Biochemist: How does a nanobody hold a patch where greasy side chains lie next to charged and polar ones? Burying the first kind pays, but burying the second without a partner costs. Our target is a NUDIX domain-containing protein from Chloroflexota, possibly just one domain of it.

Target: MAGKRDFGMGQIVEAVSAGAIILREVEGKLKIALAQHQKSPDDWALPKGHVEPGETIEQTARREVYEETGLSNIQLIKYLGLVTRQSVRDTGVIQLKKIHYYLAYSPIGHSEELPTDAKFKGVAWFTPEEILALVPHKEDLTFLKEQLEPLFS

Starting nanobody: QVQLQESGGGLVQAGGSLRLSCTVSGRTSGIVALGWFRQAAGKGREFVAAMDWSSGSTYHTDSVKGRFTISKDSAKNTMYLQMNSLKPEDTAVYYCAHRQVQPTVYHELLYINWGQGTQVTVSS

A model of the two together, with the target as the first chain:
């Protein structure tokens, strides 16, 4: 387990995650998957999680998608890029979160869509317009609009 | 990795014809479909035509149906777009692209690799 607390001035601790923006054709339109947190009915997220020892970024993305949405056998289209967020811990250490996202496709009927991660209760499919209201982090919204511009124009 | 190269663009008078080629190289075993898109100045990319690589089944957008014909030469790993009865509104950069997924929607985001494009200009 990496998780060393180091009481150094100006020190940066890096956390790496991976996930996916997952498309599905629903009634002739492309929709995007969001995972729903158990804690709040309005708490939606792009599926992602921490890279574990021995995993590639792609393996992490597939595992976290499955755990948080129940989507299996997603078809990767391409690597989209990296979202970076900063936070400052109460120790003064800067945490730099790096989130790698893939673009993927999940056809209807190939998965049970039942999360195995207890923090999540389901997956739902949203239009690009709905995504703008539901995704909570500004950095993720900026990333979506930049990398998937044809869906949002 | 798949590499795509278009050729055959140029300037042609309205009513004329051009044939575009898209040569495919690299690791081609995962190709499900190839497609042609076009982009007029100041506009988004527009789907033109597609071909399922193994079966040879084809689709054409309504505005080109009957005028454009997509075909392939499997021995040369080359897809063609024969463009007849060209109109000024066909003026655009034409791109070929491939995908490895099978939805019925021809959205550009489903295409993995793209060529550099070839300019087609139809003068009145």
């Amino acid at each position: 387990m990496a998780g060393k607390r180091d009481f150094g001035m100006g020190q940066i601790v890096e956390a790496v995650s991976a996930g996916a923006i997952i498309l599905r054709e629903v009634e002739g339109k492309l929709k995007i998957a969001l995972a729903q947190h158990q804690k709040s009915p309005d708490d939606w997220a792009l599926p992602k999680g921490h890279v574990e020892p021995g995993e590639t970024i792609e393996q992490t993305a597939r595992r976290e998608v499955y755990e948080e949405t129940g989507l299996s056998n997603i078809q990767l289209i391409k690597y989209l890029g990296l979202v970076t967020r900063q936070s400052v811990r109460d120790t003064g250490v800067i945490q730099l979160k790096k989130i790698h996202y893939y673009l993927a496709y999940s056809p209807i009927g190939h998965s049970e869509e039942l999360p195995t991660d207890a923090k999540f209760k389901g997956v739902a499919w949203f239009t690009p317009e709905e995504i703008l209201a539901l995704v909570p982090h500004k950095e993720d919204l900026t990333f979506l609009k930049e990398q998937l511009e044809p869906l949002f124009s | 990795q798949v590499q795509l190269q278009e050729s055959g663009g140029g300037l042609v008078q309205a009513g004329g014809s051009l044939r575009l080629s898209c040569t495919v190289s690299g690791r081609t075993s995962g190709i499900v479909a190839l497609g042609w898109f076009r982009q007029a100045a100041g506009k988004g990319r527009e789907f033109v035509a597609a071909m399922d690589w193994s079966s040879g089944s084809t689709y054409h957008t309504d505005s080109v149906k009957g005028r454009f014909t997509i075909s392939k030469d499997s021995a040369k790993n080359t897809m063609y777009l024969q463009m007849n009865s060209l109109k000024p509104e066909d003026t655009a950069v034409y791109y070929c692209a491939h995908r490895q997924v099978q939805p019925t929607v021809y959205h550009e985001l489903l295409y993995i690799n793209w060529g550099q494009g070839t300019q087609v200009t139809v003068s009145s």

Structural biologist: The nanobody starts with its CDR3 loop across target strands and a nearby helix. Numbering is sequential along each chain, not by an antibody scheme. However plausible they look, all these structures and binding effects are predictions, not measurements.

Biochemist: Our template is the best design so far, and swaps are always in the binder. V105 touches target E25 and G28, and E108 touches target P150. True or false: V105->L with E108->W would boost affinity.

Structural biologist: False; predicted affinity goes down, and the mutant has no reliable pose. Tryptophan may be awkward in place of a charged residue, but the two swaps cannot be separated here.

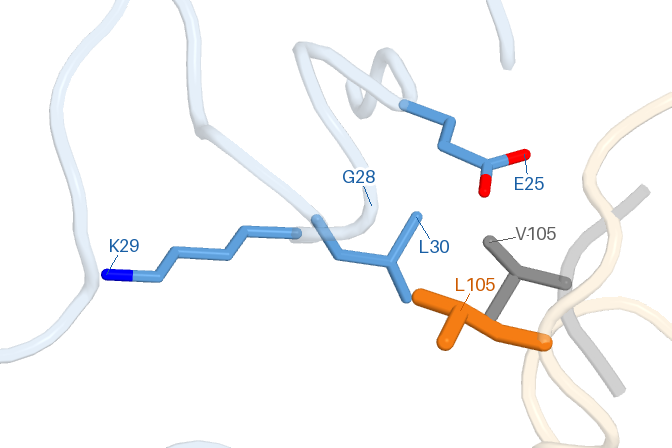
V105->L near target E25, G28, K29 and L30, with the old side chain gray, the new one orange and target residues blue. Here and below, any dashes link polar atoms that lie close in one sampled model; the discussion ignores those that don't recur across predictions.

Biochemist: L110 grazes target L23, I77 and Y105, while I112 rests against I77. How do L110->A and I112->L change binding?

Structural biologist: They badly erode predicted binding, leaving the placement uncertain. Alanine shortens one side chain and leucine reshapes the other, so either could spoil the hydrophobic fit.

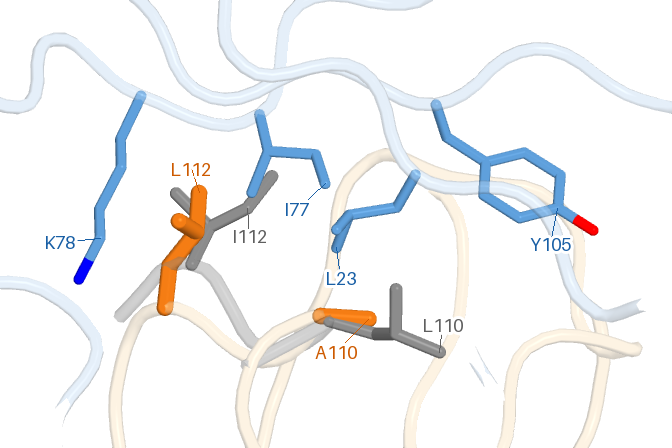
L110->A and I112->L near target L23, I77 and Y105.

Biochemist: L34, in CDR1, has no steady target contact. P103 lies against target Y105, and T104 makes backbone and side-chain hydrogen bonds to target E25. Do L34->I, P103->S and T104->S cost us anything?

Structural biologist: No, predicted binding gains greatly, and this becomes the template. S103 keeps the contact with target Y105 and adds a hydrogen bond, which proline's side chain cannot make. S104 keeps both bonds to target E25, and I34 stays off the interface. The added bond may help, though no swap is isolated.

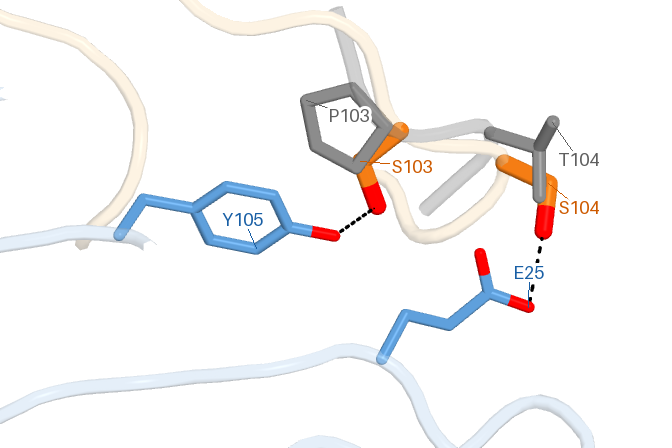
P103->S and T104->S beside target E25 and Y105.

Biochemist: H107 touches target L30, P150 and L151; L109 touches target L148 and L151. True or false: H107->F with L109->D would raise affinity.

Structural biologist: False; predicted affinity falls sharply, with no trustworthy pose. Aspartate among leucines would give up water without gaining a partner, a plausible penalty, although losing histidine's polar ring could also matter.

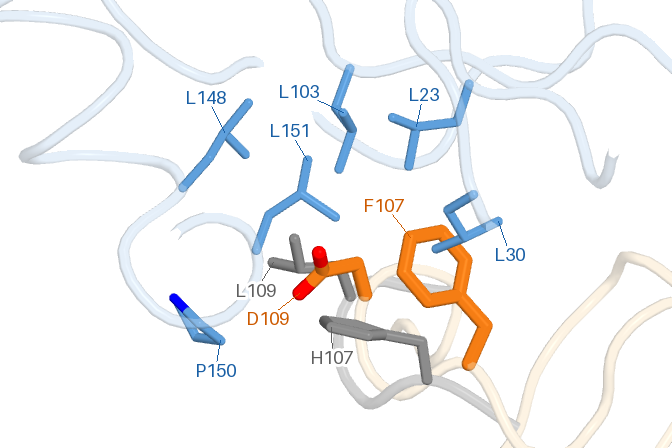
H107->F and L109->D, overlaid on the earlier pose, near target L30, L148, P150 and L151.

Biochemist: S103 bonds to target Y105, S104 to target E25, and L109 meets the target's leucines. What do S103->E, S104->T and L109->K do?

Structural biologist: They severely weaken predicted binding, and no clear pose emerges. Threonine worked at 104 originally, so I suspect the charges: glutamate near the target's acidic E25, and lysine in hydrophobic surroundings.

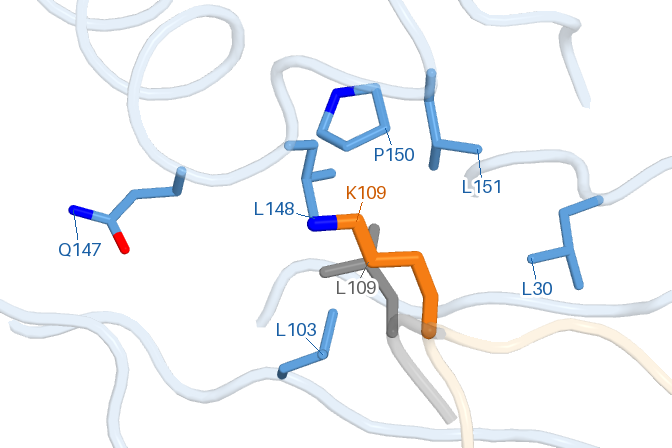
L109->K near target L148, P150 and L151.

Biochemist: S104 holds target E25, V105 touches target E25, G28 and L30, and L109 sits by target L148 and L151. Is there a price for S104->R, V105->K and L109->M?

Structural biologist: Yes, much predicted binding is lost. K105 keeps its neighbours and bonds to the backbone of target G28, and M109 also reaches target P150. But R104 makes no steady contact, and binder L110 leaves target L30. Losing the bonds to target E25 probably outweighs the additions; an opposite charge does not guarantee a salt bridge.

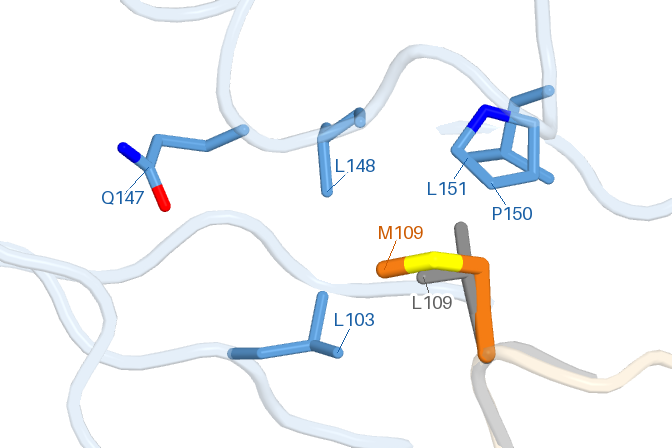
L109->M near target L103, L148, P150 and L151.

Biochemist: V101 touches target Q75 and Y105, V105 the target's E25 to L30 turn, and L109 its leucines. True or false: V101->L, V105->N and L109->W would strengthen binding.

Structural biologist: False; predicted affinity plunges, and the pose is unresolved. The larger residues may crowd their sites, while asparagine gives up a nonpolar contact.

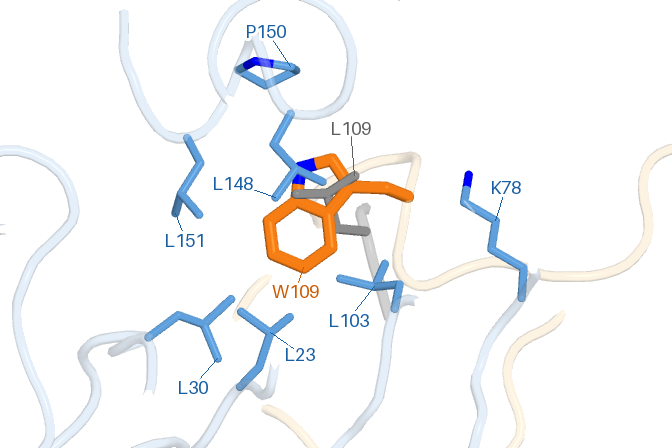
L109->W near target L103, L148, P150 and L151.

Biochemist: S103 bonds to target Y105, and H107 spans target L30, P150 and L151. Briefly, what follows from S103->L with H107->L?

Structural biologist: Predicted binding erodes heavily. Binder L103 touches target L23, L30 and Y105, but L107 retains only target L151. V101 gains target I77, and L109 a backbone hydrogen bond to target K78. Meanwhile S104 loses a bond to target E25, and V105 leaves target E25 and G28. The loop seems to shift, trading its polar anchor for greasy contacts.

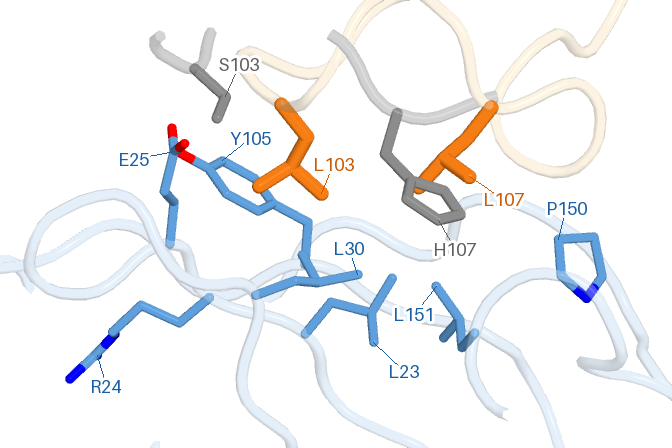
S103->L and H107->L near target L23, E25, L30, Y105 and L151.

Biochemist: V105 touches target E25, G28 and L30, while Y106 has no steady contact. Do V105->L and Y106->F cost any binding?

Structural biologist: No, predicted binding improves, and we carry both forward. L105 adds target K29, and S103 now hydrogen-bonds to target E25, although H107 loses target L151. F106 still makes no steady contact. Leucine's longer reach probably covers the turn better, but phenylalanine could help indirectly. This also points suspicion at E108->W in the first mutant.

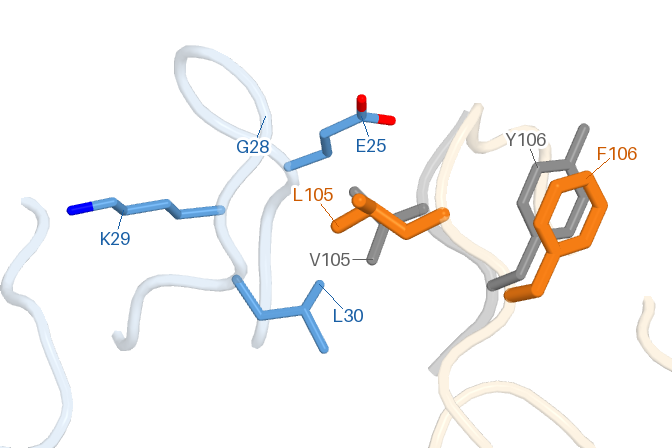
V105->L and Y106->F, with target E25, G28, K29 and L30.

Biochemist: S29, in CDR1, has no steady contact, Q100 makes a backbone hydrogen bond to target Q75, and Q102 brushes target Y105. True or false: S29->D, Q100->I and Q102->E would boost affinity.

Structural biologist: False; predicted affinity stays about level, so the template stands. I100 keeps the backbone bond, D29 and E102 remain peripheral, and H107 regains target L151. These side chains apparently contribute little, and a backbone bond can survive a change of side chain.

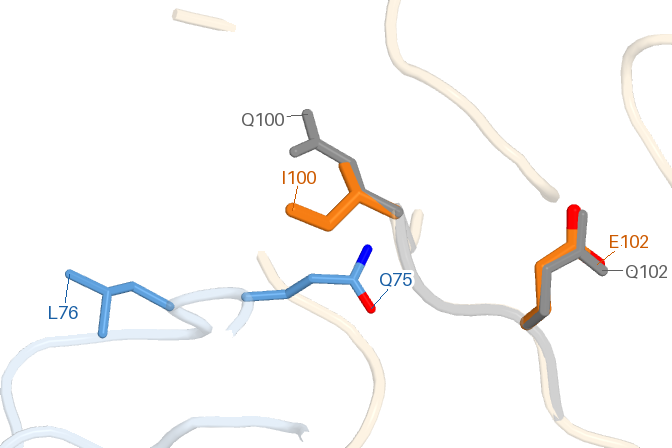
Q100->I and Q102->E near target Q75 and L76.

Biochemist: S104 bonds twice to target E25, E108 touches target P150, and L110 touches target L30 and Y105. How do S104->Y, E108->V and L110->Y affect binding?

Structural biologist: They cut predicted binding deeply. Y104 keeps only the backbone bond, while V108 still meets target P150. Y110 bonds to target E25 and touches I77 and Y105 there, and I112 gains target K78. However, L105 loses target K29 and H107 loses target P150. The rings may displace the loop, and tyrosine's bond seems a poor substitute for serine's.

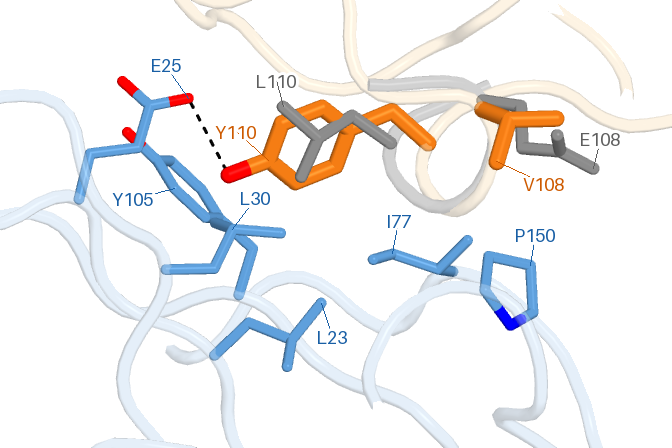
L110->Y and E108->V near target E25, I77, Y105 and P150.

Biochemist: S103 bonds to target E25, L105 covers the target's turn, and I112 meets target I77. Do we pay for S103->E, L105->I and I112->M?

Structural biologist: Yes, predicted binding suffers greatly. M112 keeps target I77, but E103 touches target Y105 without bonding to E25. I105 has no steady contact, and H107 loses target P150. Repulsion between the glutamates might push the loop away; branching alone is unlikely to explain it, since valine at 105 reached the turn.

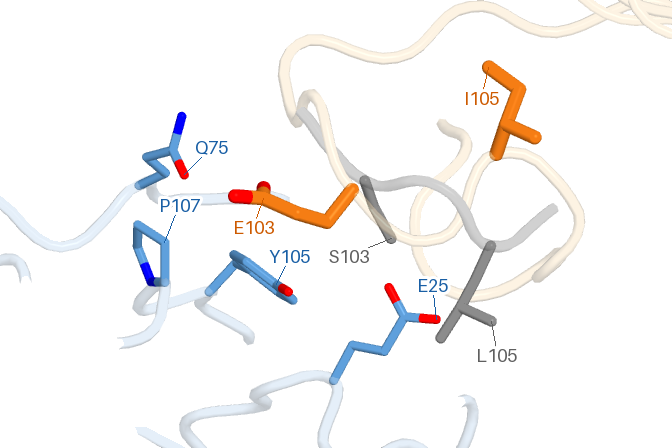
L105->I and S103->E, with the old binder overlaid on the new pose, near target E25, Q75 and Y105.

Biochemist: V101 touches target Q75 and Y105, L105 the turn, and L110 target L30 and Y105. True or false: V101->S, L105->N and L110->V would improve affinity.

Structural biologist: False; predicted affinity drops steeply, without a dependable pose. Each swap removes nonpolar surface, which may leave too little to seat the loop.

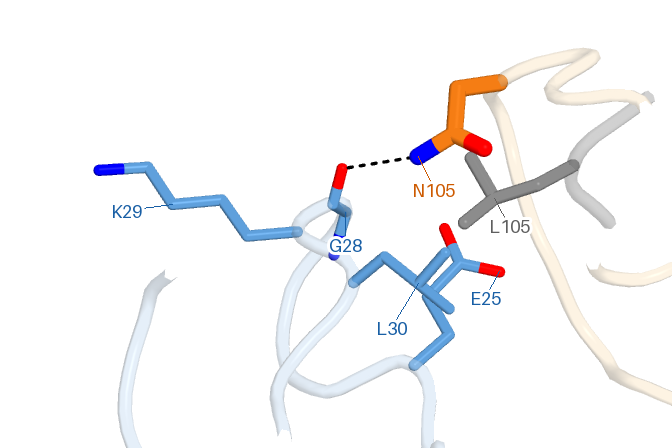
L105->N near target E25, G28, K29 and L30.

Biochemist: E108 lies against target P150, and L110 against target L30 and Y105. What is the effect of E108->L with L110->Y?

Structural biologist: Predicted binding declines drastically, and the binder cannot be placed with confidence. Both mutants pairing a hydrophobic 108 with tyrosine at 110 fare poorly, even with S104 intact here, but which swap matters remains open.

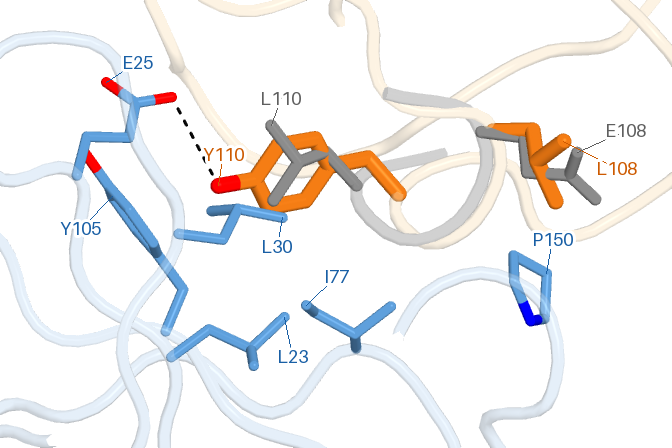
L110->Y and E108->L near target L30, I77, Y105 and P150.

Biochemist: S103 bonds to target E25, and Y111 only skims target I77. Do S103->T and Y111->L sacrifice anything?

Structural biologist: Yes, a great deal of predicted binding, with no settled pose. The contacts don't explain it. Threonine's extra methyl might crowd the site, or tyrosine might support the loop's shape.

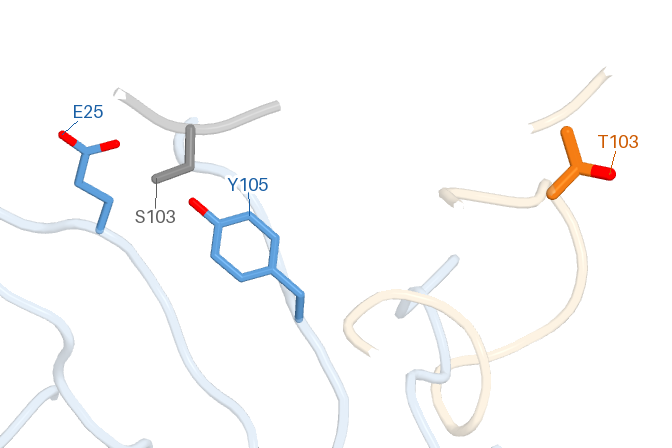
S103->T, overlaid on the earlier pose, beside target E25 and Y105.

Biochemist: Again S103 bonds to target E25, and L110 touches target L30 and Y105. True or false: S103->F with L110->E would tighten binding.

Structural biologist: False; predicted affinity is far lower, and the pose is doubtful. Phenylalanine cannot supply serine's bond, and glutamate brings charge to a hydrophobic contact, so either could be responsible.

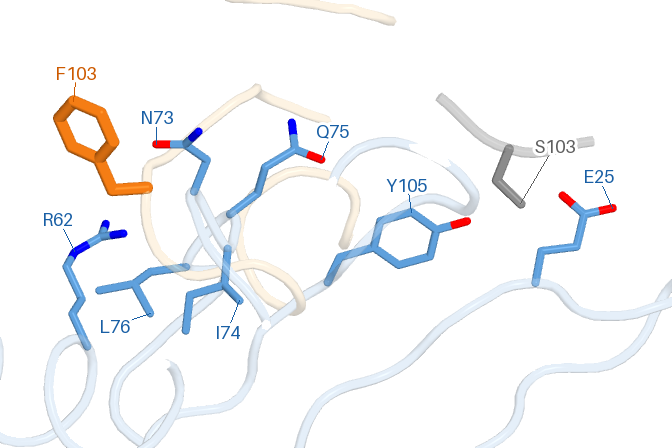
S103->F, overlaid on the earlier pose, near target E25, Q75 and Y105.

Biochemist: Which design comes out best overall?

Structural biologist: The one carrying L34->I, P103->S, T104->S, V105->L and Y106->F. Its predicted binding is far better than the start's, and its modelled interface is confident.

Final nanobody: QVQLQESGGGLVQAGGSLRLSCTVSGRTSGIVAIGWFRQAAGKGREFVAAMDWSSGSTYHTDSVKGRFTISKDSAKNTMYLQMNSLKPEDTAVYYCAHRQVQSSLFHELLYINWGQGTQVTVSS

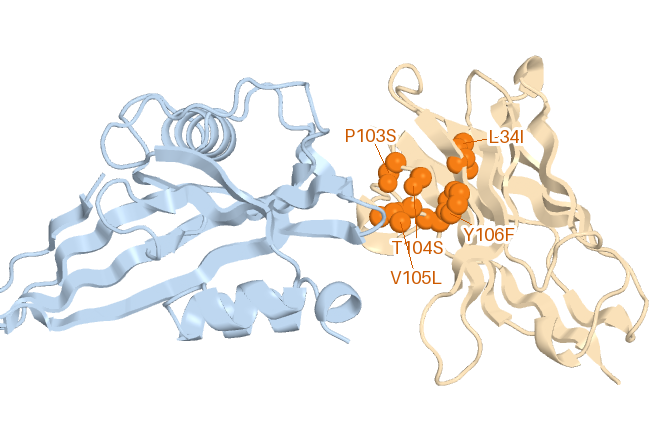
The whole final complex, with the target pale blue, the binder pale orange and side chains that differ from the start as orange spheres.

Biochemist: So what does this target want from a binder?

Structural biologist: The predictions favor a small polar anchor surrounded by aliphatic side chains, all on CDR3. Serines at binder 103 and 104 hydrogen-bond to target E25, and leucine at 105 covers the turn through target L30. Binder L109 meets target L103, L148, P150 and L151, while L110 meets target L30 and Y105. V101 lies against target Q75 and Y105, and I112 against target I77. H107 and E108 flank target P150, and mutants making either hydrophobic all do worse. Binder 29, 100 and 102 look tolerant.

The predictions disfavor bulk or charge at binder 103 and 104, asparagine at 105, and charged, aromatic or smaller replacements for the leucines at 109 and 110. Because the swaps come in groups, these preferences are inferences, but extra contacts repeatedly fail to pay when the serines' hold on target E25 is weakened.